# Editing a minibinder against a VanZ like family protein

The target, a VanZ like family protein from Alkalibacterium, has this sequence: MRKKASTADNIYLLSAFAVMAILYYSSSMSYQEQTVQPLLNQWLENEPFRGLLERVAFMYAGSEVSIEASGYVGFIEFFLRKGAHFISYFFLGLFWYLGLRNRVDNPYLTVLLAVMLSIGYASFDELRQSFHPNRTALMEDVILDTAGAVTGIISGLLSTKPRRRRSRVKV

The 70-residue minibinder starts as: MRKKLKKFAKDYMKFFLKILEYLIKDKNNDELKEIKKLAKKPYKQFARGGDPEAFFQFFLEFFFYLSRLD

Structure prediction before any mutation:
């Protein structure tokens, strides 16, 4: 018999669901509805740190990420979008772990479930995007989102007390 | 790409059904058995057509199942 789940554990599960609802709403929007490039053009008119940022170039999902490829504002928007996703899945994984850790007796199973729930949602969202005519599904996005969730789960592990095997066998 | 995602989602659902079986075997609870039955319907719907909403329904049933592990 596991310990009864507390009110805090229920709040964590509800928070995980809220993150999923926000992600669902955000991903239902087209790129044109989501873009912040007009705002970025205004705020970053002088292109701060351009000289340093021009040195950064790498491939993501078969496309080059660089100022040369996408322009200054497009380059910044890429990191804002991917950063927002990473942070969102960080909290999703964290909240899954925190909400489940007192419901599931096996600590390995708790982590497995939190990872699988996060991967499952990332995969669902990417699959849903594949049915949109103006969106492209990328497995690299699932990998990025999973990395965020794993980071969140590790953060939860490090910030909570170990649950067993600390006590010496008595008597 | 879409074909790979559908296969991954199908394999994911199979794996979660196995996890549910482990949890039910350990608990021997009729409520847990009913929740597992509810999760199988969205799985079968997804297997037929690959509809992402059926995948989301499976995910929701699993969420409700986990909330009842109290």
């Amino acid at each position: 018999m596991r310990k009864k789940a507390s009110t805090a554990d229920n709040i964590y599960l509800l928070s995980a669901f809220a993150v999923m609802a926000i992600l669902y709403y955000s991903s239902s929007m087209s790129y044109q509805e989501q873009t912040v490039q007009p705002l970025l053009n205004q705020w970053l008119e002088n292109e701060p740190f351009r000289g340093l940022l021009e040195r950064v170039a790498f491939m993501y999902a078969g496309s080059e990420v660089s100022i040369e490829a996408s322009g200054y504002v497009g380059f910044i928007e890429f990191f804002l979008r991917k950063g927002a996703h990473f942070i969102s899945y960080f909290f999703l994984g964290l909240f899954w772990y925190l909400g489940l850790r007192n419901r599931v007796d096996n600590p390995y199973l708790t982590v497995l479930l939190a990872v699988m729930l996060s991967i499952g949602y990332a995969s669902f969202d990417e699959l849903r995007q594949s049915f949109h005519p103006n969106r492209t599904a990328l497995m690299e996005d699932v990998i990025l989102d999973t990395a965020g969730a794993v980071t969140g789960i590790i953060s939860g592990l490090l910030s909570t007390k170990p649950r067993r095997r600390r006590s010496r066998v008595k008597v | 790409m879409r074909k790979k995602l559908k296969k991954f989602a199908k394999d994911y659902m199979k794996f979660f059904l196995k996890i549910l079986e482990y949890l039910i075997k350990d608990k021997n609870n009729d409520e847990l058995k009913e929740i597992k039955k509810l999760a199988k319907k969205p799985y079968k719907q997804f297997a037929r057509g690959g509809d992402p909403e059926a995948f989301f329904q499976f995910f929701l049933e699993f969420f409700f199942y986990l909330s009842r592990l109290d």

The site is largely helical and hydrophobic. It runs along the target from L109 to F131, with F17, M20, W96, R103 and the stretch from A137 to V142 alongside. All structures and outcomes here are computational predictions, a model's educated guesses rather than measured results. Each design is compared with the parent, the best design so far. Edited residues always belong to the binder.

## The N-terminus and helix 1

The first design combines L5->M, I19->L and L38->E, and is expected to be a stronger binder. The model cannot place the starting binder reliably, but now it finds a pose. In helix 1, M5 rests on target S123, E126 and M139, while L19 lies against target L109, L112, L113 and M116. E38, in helix 2, makes no lasting contact. No single edit can take the credit, and all three pass into the parent.

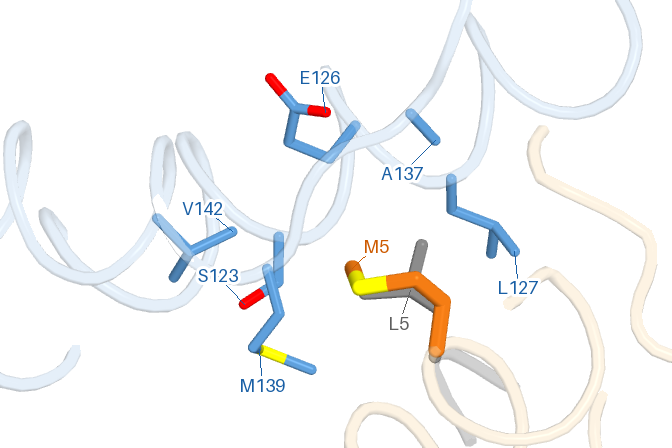
L5->M among target S123, E126, L127, A137, M139 and V142, with the old side chain gray, the new one orange and the target's residues blue. Each close-up shows one of several predicted models, with close polar atoms joined by dashes; the text goes by what most predictions agree on, which may be fewer bonds.

With M1->S, predicted affinity rises. M1 leans on target A137, whereas S1 forms a backbone-to-backbone hydrogen bond with it. The smaller side chain may let the two main chains approach. Binder M5 also reaches target V142, though L19 loosens from target L112, and binder D26 no longer sits near the like charge of target D105. S1 is kept.

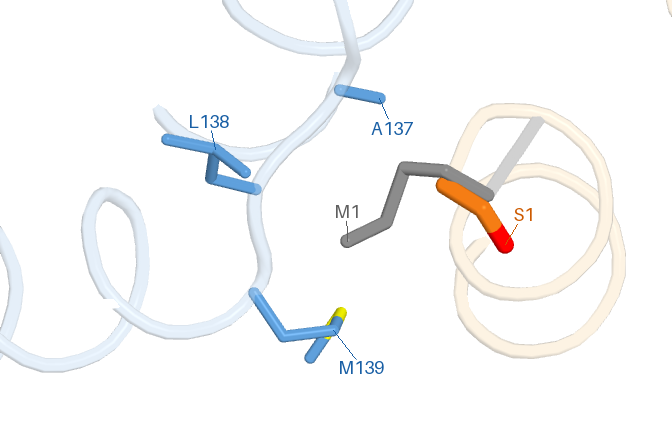
M1->S beside target A137, L138 and M139.

Y12->I and P52->Q together make binding less likely, by the model. In the parent, Y12 lies on target M116, I119 and G120 and hydrogen-bonds to the M116 backbone. P52, in helix 3, nestles among target F124, L127, R128 and F131. After the edits there is no reliable pose. Either could be responsible, and both are dropped.

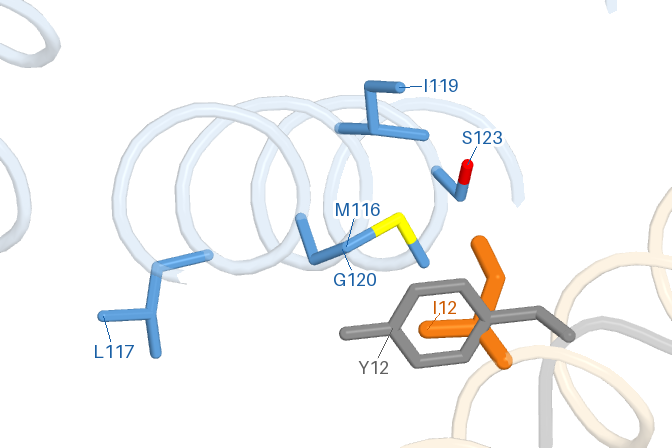
Y12->I with target M116, L117, I119, G120 and S123.

R2->M leaves predicted affinity about level. R2, in helix 1, touches target S130 and F131 and hydrogen-bonds to the S130 backbone. Methionine keeps only the packing on S130, and binder S1 loses its bond to target A137. L19 regains target L112, which may offset these losses. The parent retains R2.

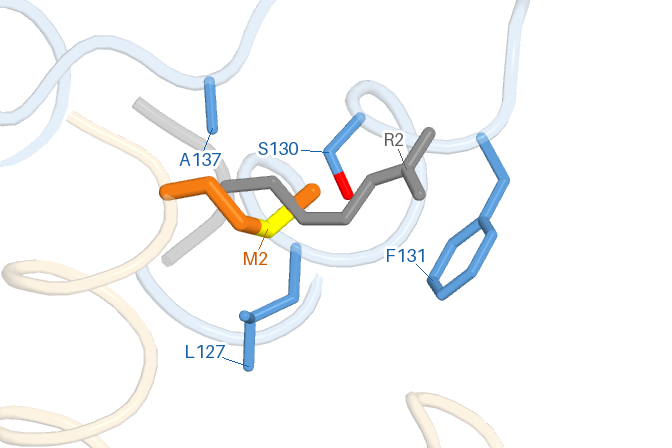
R2->M near target L127, S130, F131 and A137.

L19->E is computed to be unfavorable. The leucine only grazes target L112 in this parent, and glutamate finds no steady partner. So little contact is lost that the cost may lie in placing a charge beside a hydrophobic surface. L19 stays.

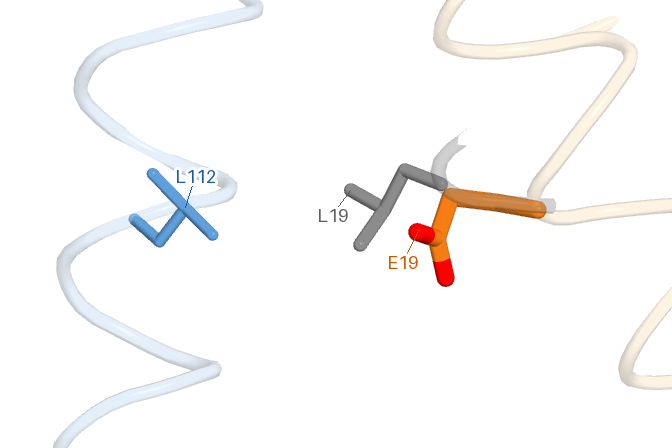
L19->E next to target L112.

## The central face of helices 1 and 3

Predicted affinity falls with P52->R. Of proline's partners, target F124, L127, R128 and F131, arginine keeps only R128, which shares its charge. The pose shifts too. Binder K6 meets target L127, and Y12 and M13 meet target F124, but binder F16, F55 and F56 lose target M116, S123 and F124, respectively. A long side chain seems to fit poorly here, and the edit is discarded.

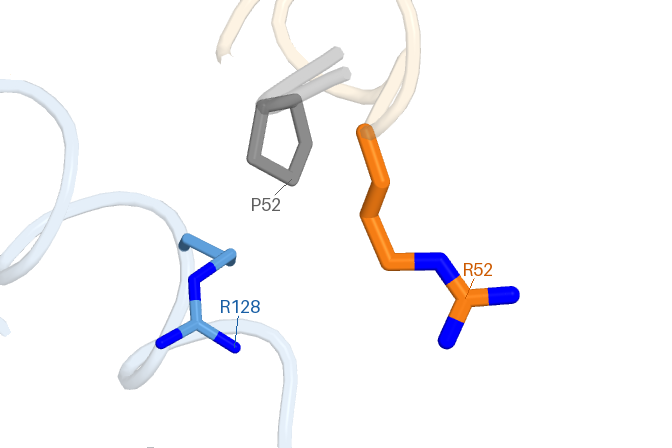
P52->R by target R128, with the old binder laid onto the new pose.

The design carrying Y12->A and F56->H is expected to be a far weaker binder. Alanine removes the ring and hydroxyl that Y12 presents around target M116. Histidine puts a smaller, more polar ring where F56, in helix 3, meets target Y121 and F124. The model can no longer settle on a pose. The two effects cannot be separated, and neither edit is kept.

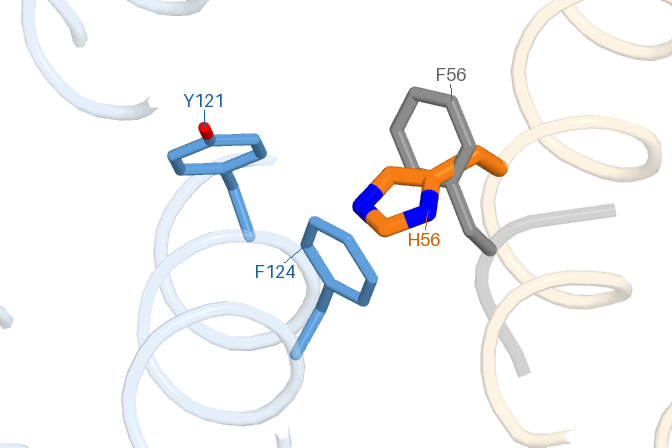
F56->H with target Y121 and F124, the variant laid onto the earlier design's pose.

For F46->W, F59->T and F63->V combined, predicted affinity is lower. Position 46, in helix 2, trades target L127 for F124. In helix 3, F59 spans target M20, L117, G120 and Y121, but T59 instead joins V63 on target F17 and W96, the old partners of F63. Binder L19, L23 and L60 gain contacts while F16, P52 and F55 lose some. Shrinking two aromatic side chains may let the binder slide, though no edit is isolated. The parent is unchanged.

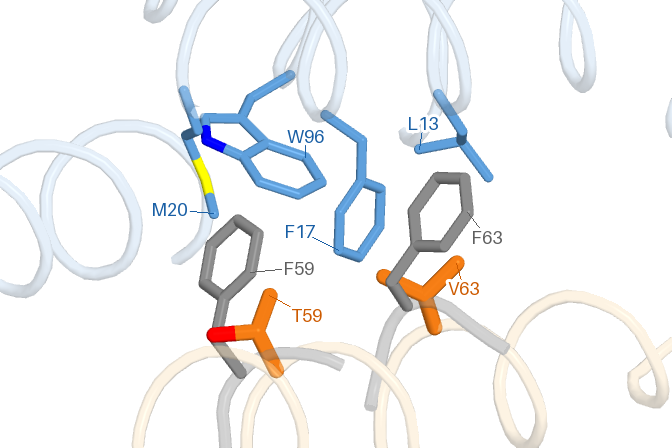
F59->T and F63->V near target L13, F17, M20 and W96, with the old binder laid onto the new pose.

Y12->F alone is less likely to bind, by the model. The ring still covers target M116, I119 and G120, but without the hydroxyl it cannot bond to the M116 backbone. Binder M5, F8 and F59 also lose target V142, I119 and M20, respectively, although L19 regains target L112. The hydrogen bond probably helps hold the helix in register, which also fits the isoleucine and alanine designs. Y12 remains.

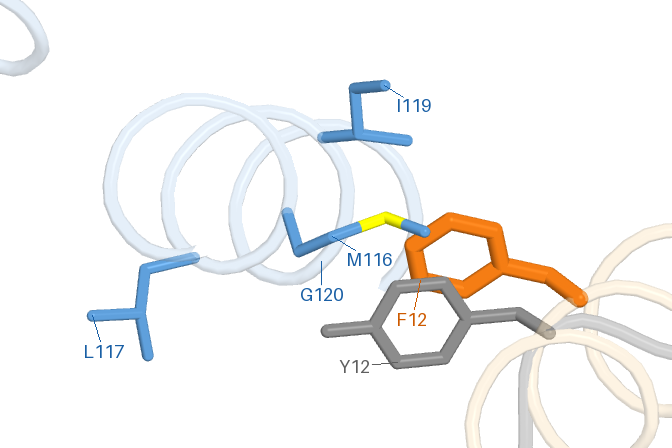
Y12->F against target M116, L117, I119 and G120.

F63->I is computed to be favorable. Both side chains sit on target F17 and W96, so the contacts do not explain the gain. Compact, branched isoleucine may simply fit those rings better. The earlier valine comes with other edits and makes no clean comparison. I63 enters the parent.

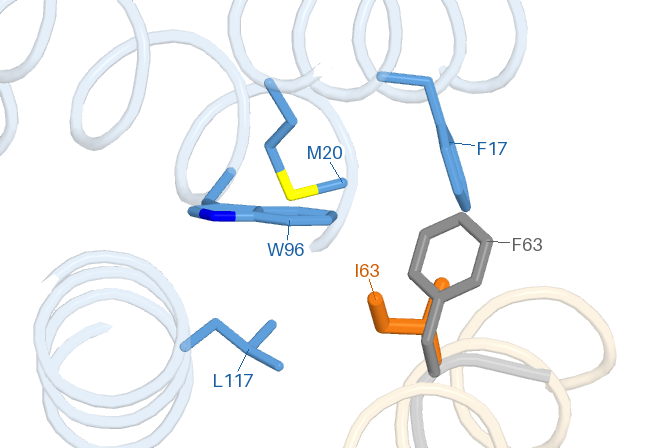
F63->I among target F17, M20, W96 and L117.

## The two ends of helix 3

Predicted affinity is higher with K41->E and D70->N. Position 41, in helix 2, has no stable target contact before or after. At the C-terminus, D70 brushes target R103, while neutral N70 rests on target K4. Binder M5 gains target L127, and F16 and I63 pick up target L117 as L66 lets go of it. The gain may come from this repacking, but cannot be assigned to either edit. Both are carried forward.

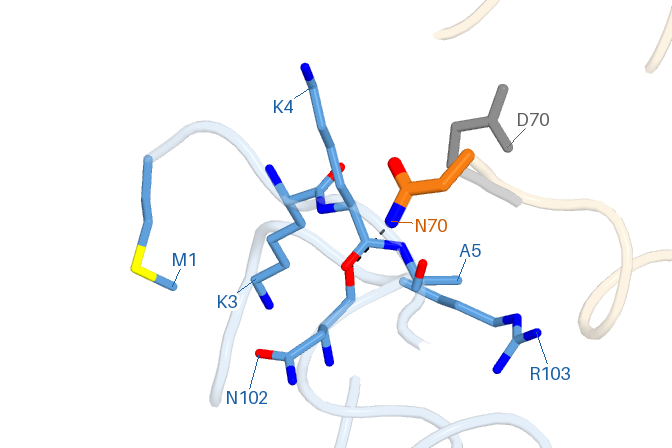
D70->N with target M1, K3, K4, A5, N102 and R103.

P52->F sends predicted affinity sharply down. Phenylalanine keeps target F124 and R128 but misses L127 and F131. Binder M5 also loses target L127, while K6 gains it and F62 gains target L117. Since a large hydrophobic residue fares poorly, as arginine does, proline's compact shape or its backbone constraint probably matters more than hydrophobicity alone. P52 is retained.

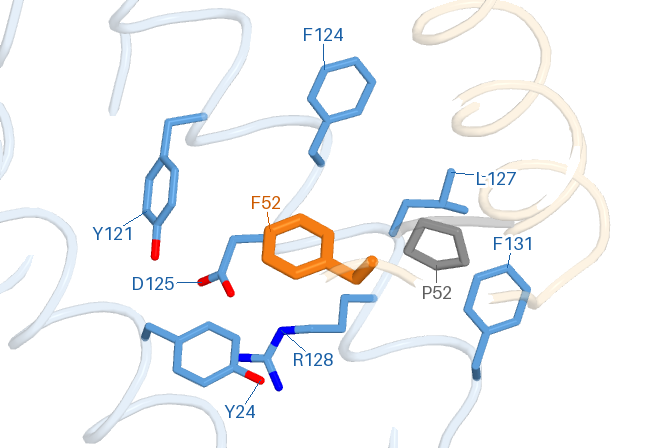
P52->F among target Y24, Y121, F124, D125, L127, R128 and F131.

Pairing K6->Q with S67->A gives what is expected to be a stronger binder. In helix 1, K6 only skims target L127 and F131, whereas uncharged Q6 settles on L127. Near the end of helix 3, position 67 keeps its backbone hydrogen bond to target R103, and alanine generally favors a helix more than serine does. Either edit could contribute, even as binder I63 loses target L117. Both join the parent.

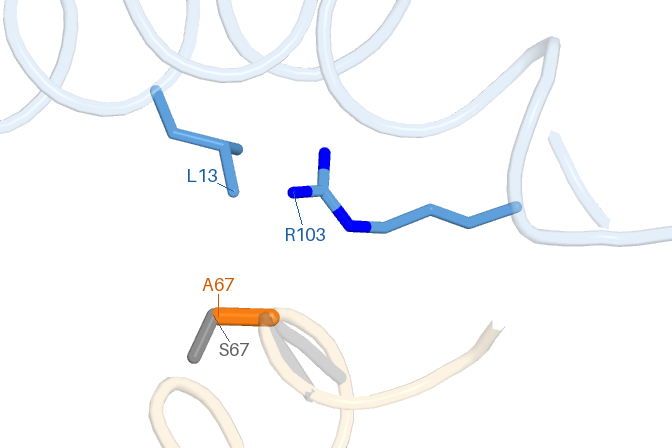
S67->A beside target L13 and R103.

L69->M makes little difference to predicted affinity. In the C-terminal loop, leucine lies on target R103, while methionine only lightly touches R103 and V104. Binder L23 also loses target L113. This peripheral position seems to tolerate either side chain, and L69 stays.

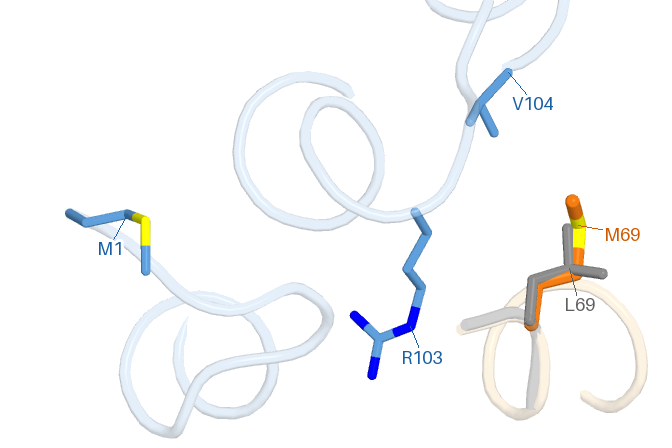
L69->M near target M1, R103 and V104.

## Around target M116 and R103

The F16->M design is more likely to bind, by the model. F16, in helix 1, touches target L113, M116 and L117, but methionine touches only M116. Lost contacts do not account for a gain, although a flexible chain may sit more easily between the helices than a rigid ring. M16 is adopted.

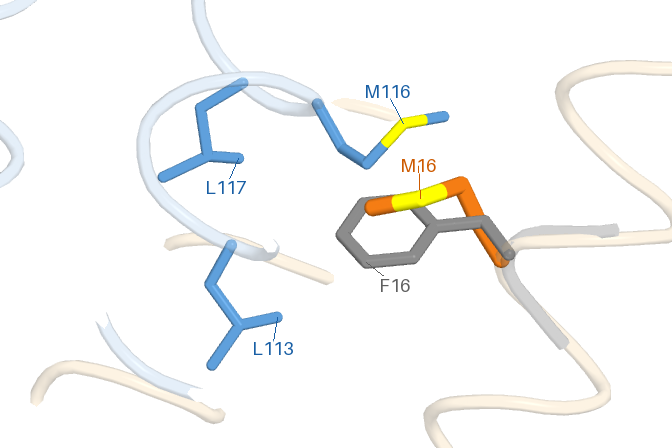
F16->M with target L113, M116 and L117.

With L66->D, predicted affinity is lower. The leucine, in helix 3, fits against target L100, L113 and L117. Aspartate leaves that hydrophobic cluster for target R103. Binder Y22, L60 and F62 lose contacts, while F55 and F64 gain some. An opposite charge nearby apparently cannot repay the lost leucine packing, so L66 is kept.

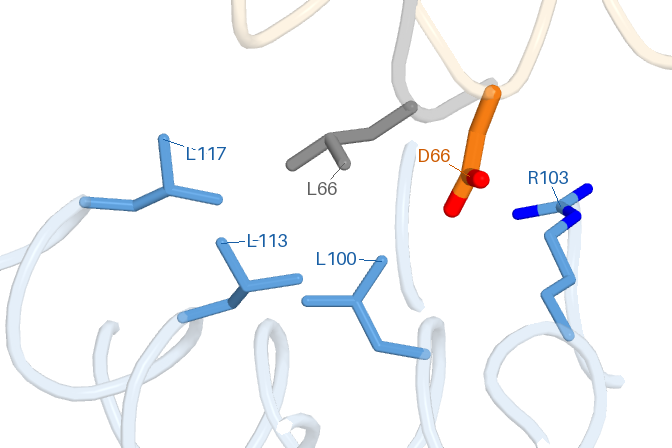
L66->D among target L100, R103, L113 and L117.

N70->Y is computed to be roughly neutral. In this parent, N70 makes only glancing contact with target K3, K4, A5 and R103, whereas tyrosine lies on R103 and V104. Binder F62 and I63 gain target L117, but L66 loses it, and Y22 and L60 lose target L109 and F17. The exchanges seem to cancel, and N70 remains.

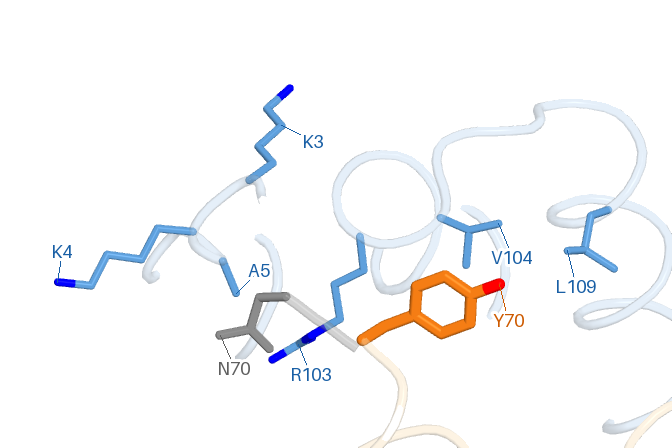
N70->Y with target K3, K4, A5, R103, V104 and L109.

After F15->H, predicted affinity is essentially unchanged. F15, in helix 1, rests on target M116. Histidine has no persistent contact, and binder L19 slips off target L112. The contacts of F15 therefore appear to add little, but with no gain the edit is not taken.

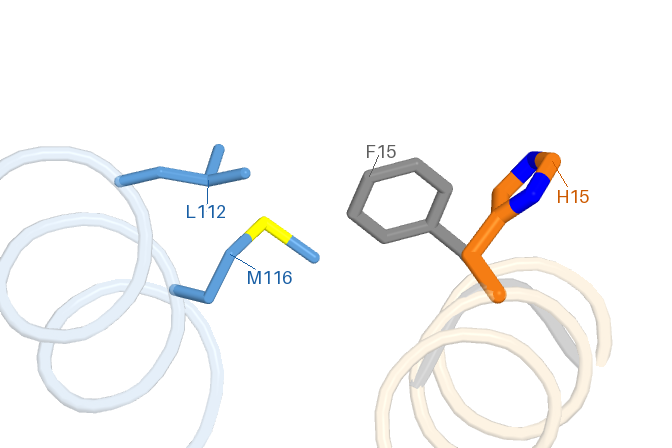
F15->H beside target L112 and M116.

## What the target wants

The best design overall is the parent produced by F16->M: SRKKMQKFAKDYMKFMLKLLEYLIKDKNNDELKEIKKEAKEPYKQFARGGDPEAFFQFFLEFIFYLARLN

It carries M1->S, L5->M, K6->Q, F16->M, I19->L, L38->E, K41->E, F63->I, S67->A and D70->N. Its interface is modelled with confidence, and it is expected to be a far stronger binder than the start.

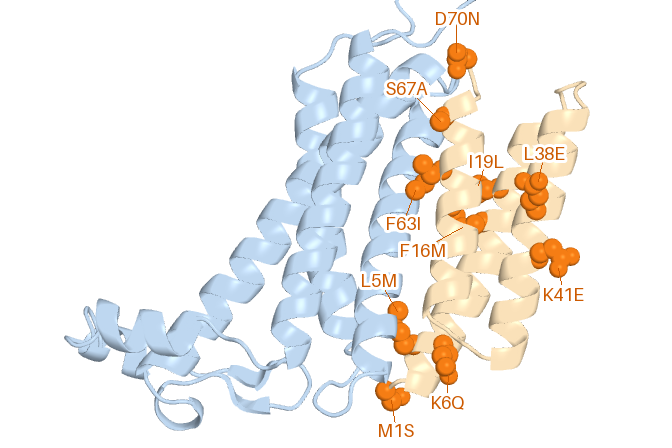
The whole final complex, with the target pale blue, the binder pale orange and the side chains that differ from the start as orange spheres.

The predictions favor a hydrophobic face built from helices 1 and 3 and pinned by hydrogen bonds to the target's backbone. In helix 1, they favor tyrosine at 12 for both ring and hydroxyl, methionine over phenylalanine at 16, and leucine over glutamate at 19. Serine at 1 bonds through its backbone to target A137, while M5 and F8 cover the area around target S123 and M139.

In helix 3, the model prefers compact proline at 52 beside target F124, isoleucine at 63 against target F17 and W96, and leucine at 66 among target L100, L113 and L117. F55, F56 and F59 line the middle of the interface, although none is tested alone. Positions 2, 15, 69 and 70 tolerate the single edits tried.

The predictions argue against bulky side chains at 52, acidic ones at 19 or 66, and removal of the Y12 hydroxyl. On this target they favor side chains that fit their hydrophobic patch, even when a larger one touches more of it.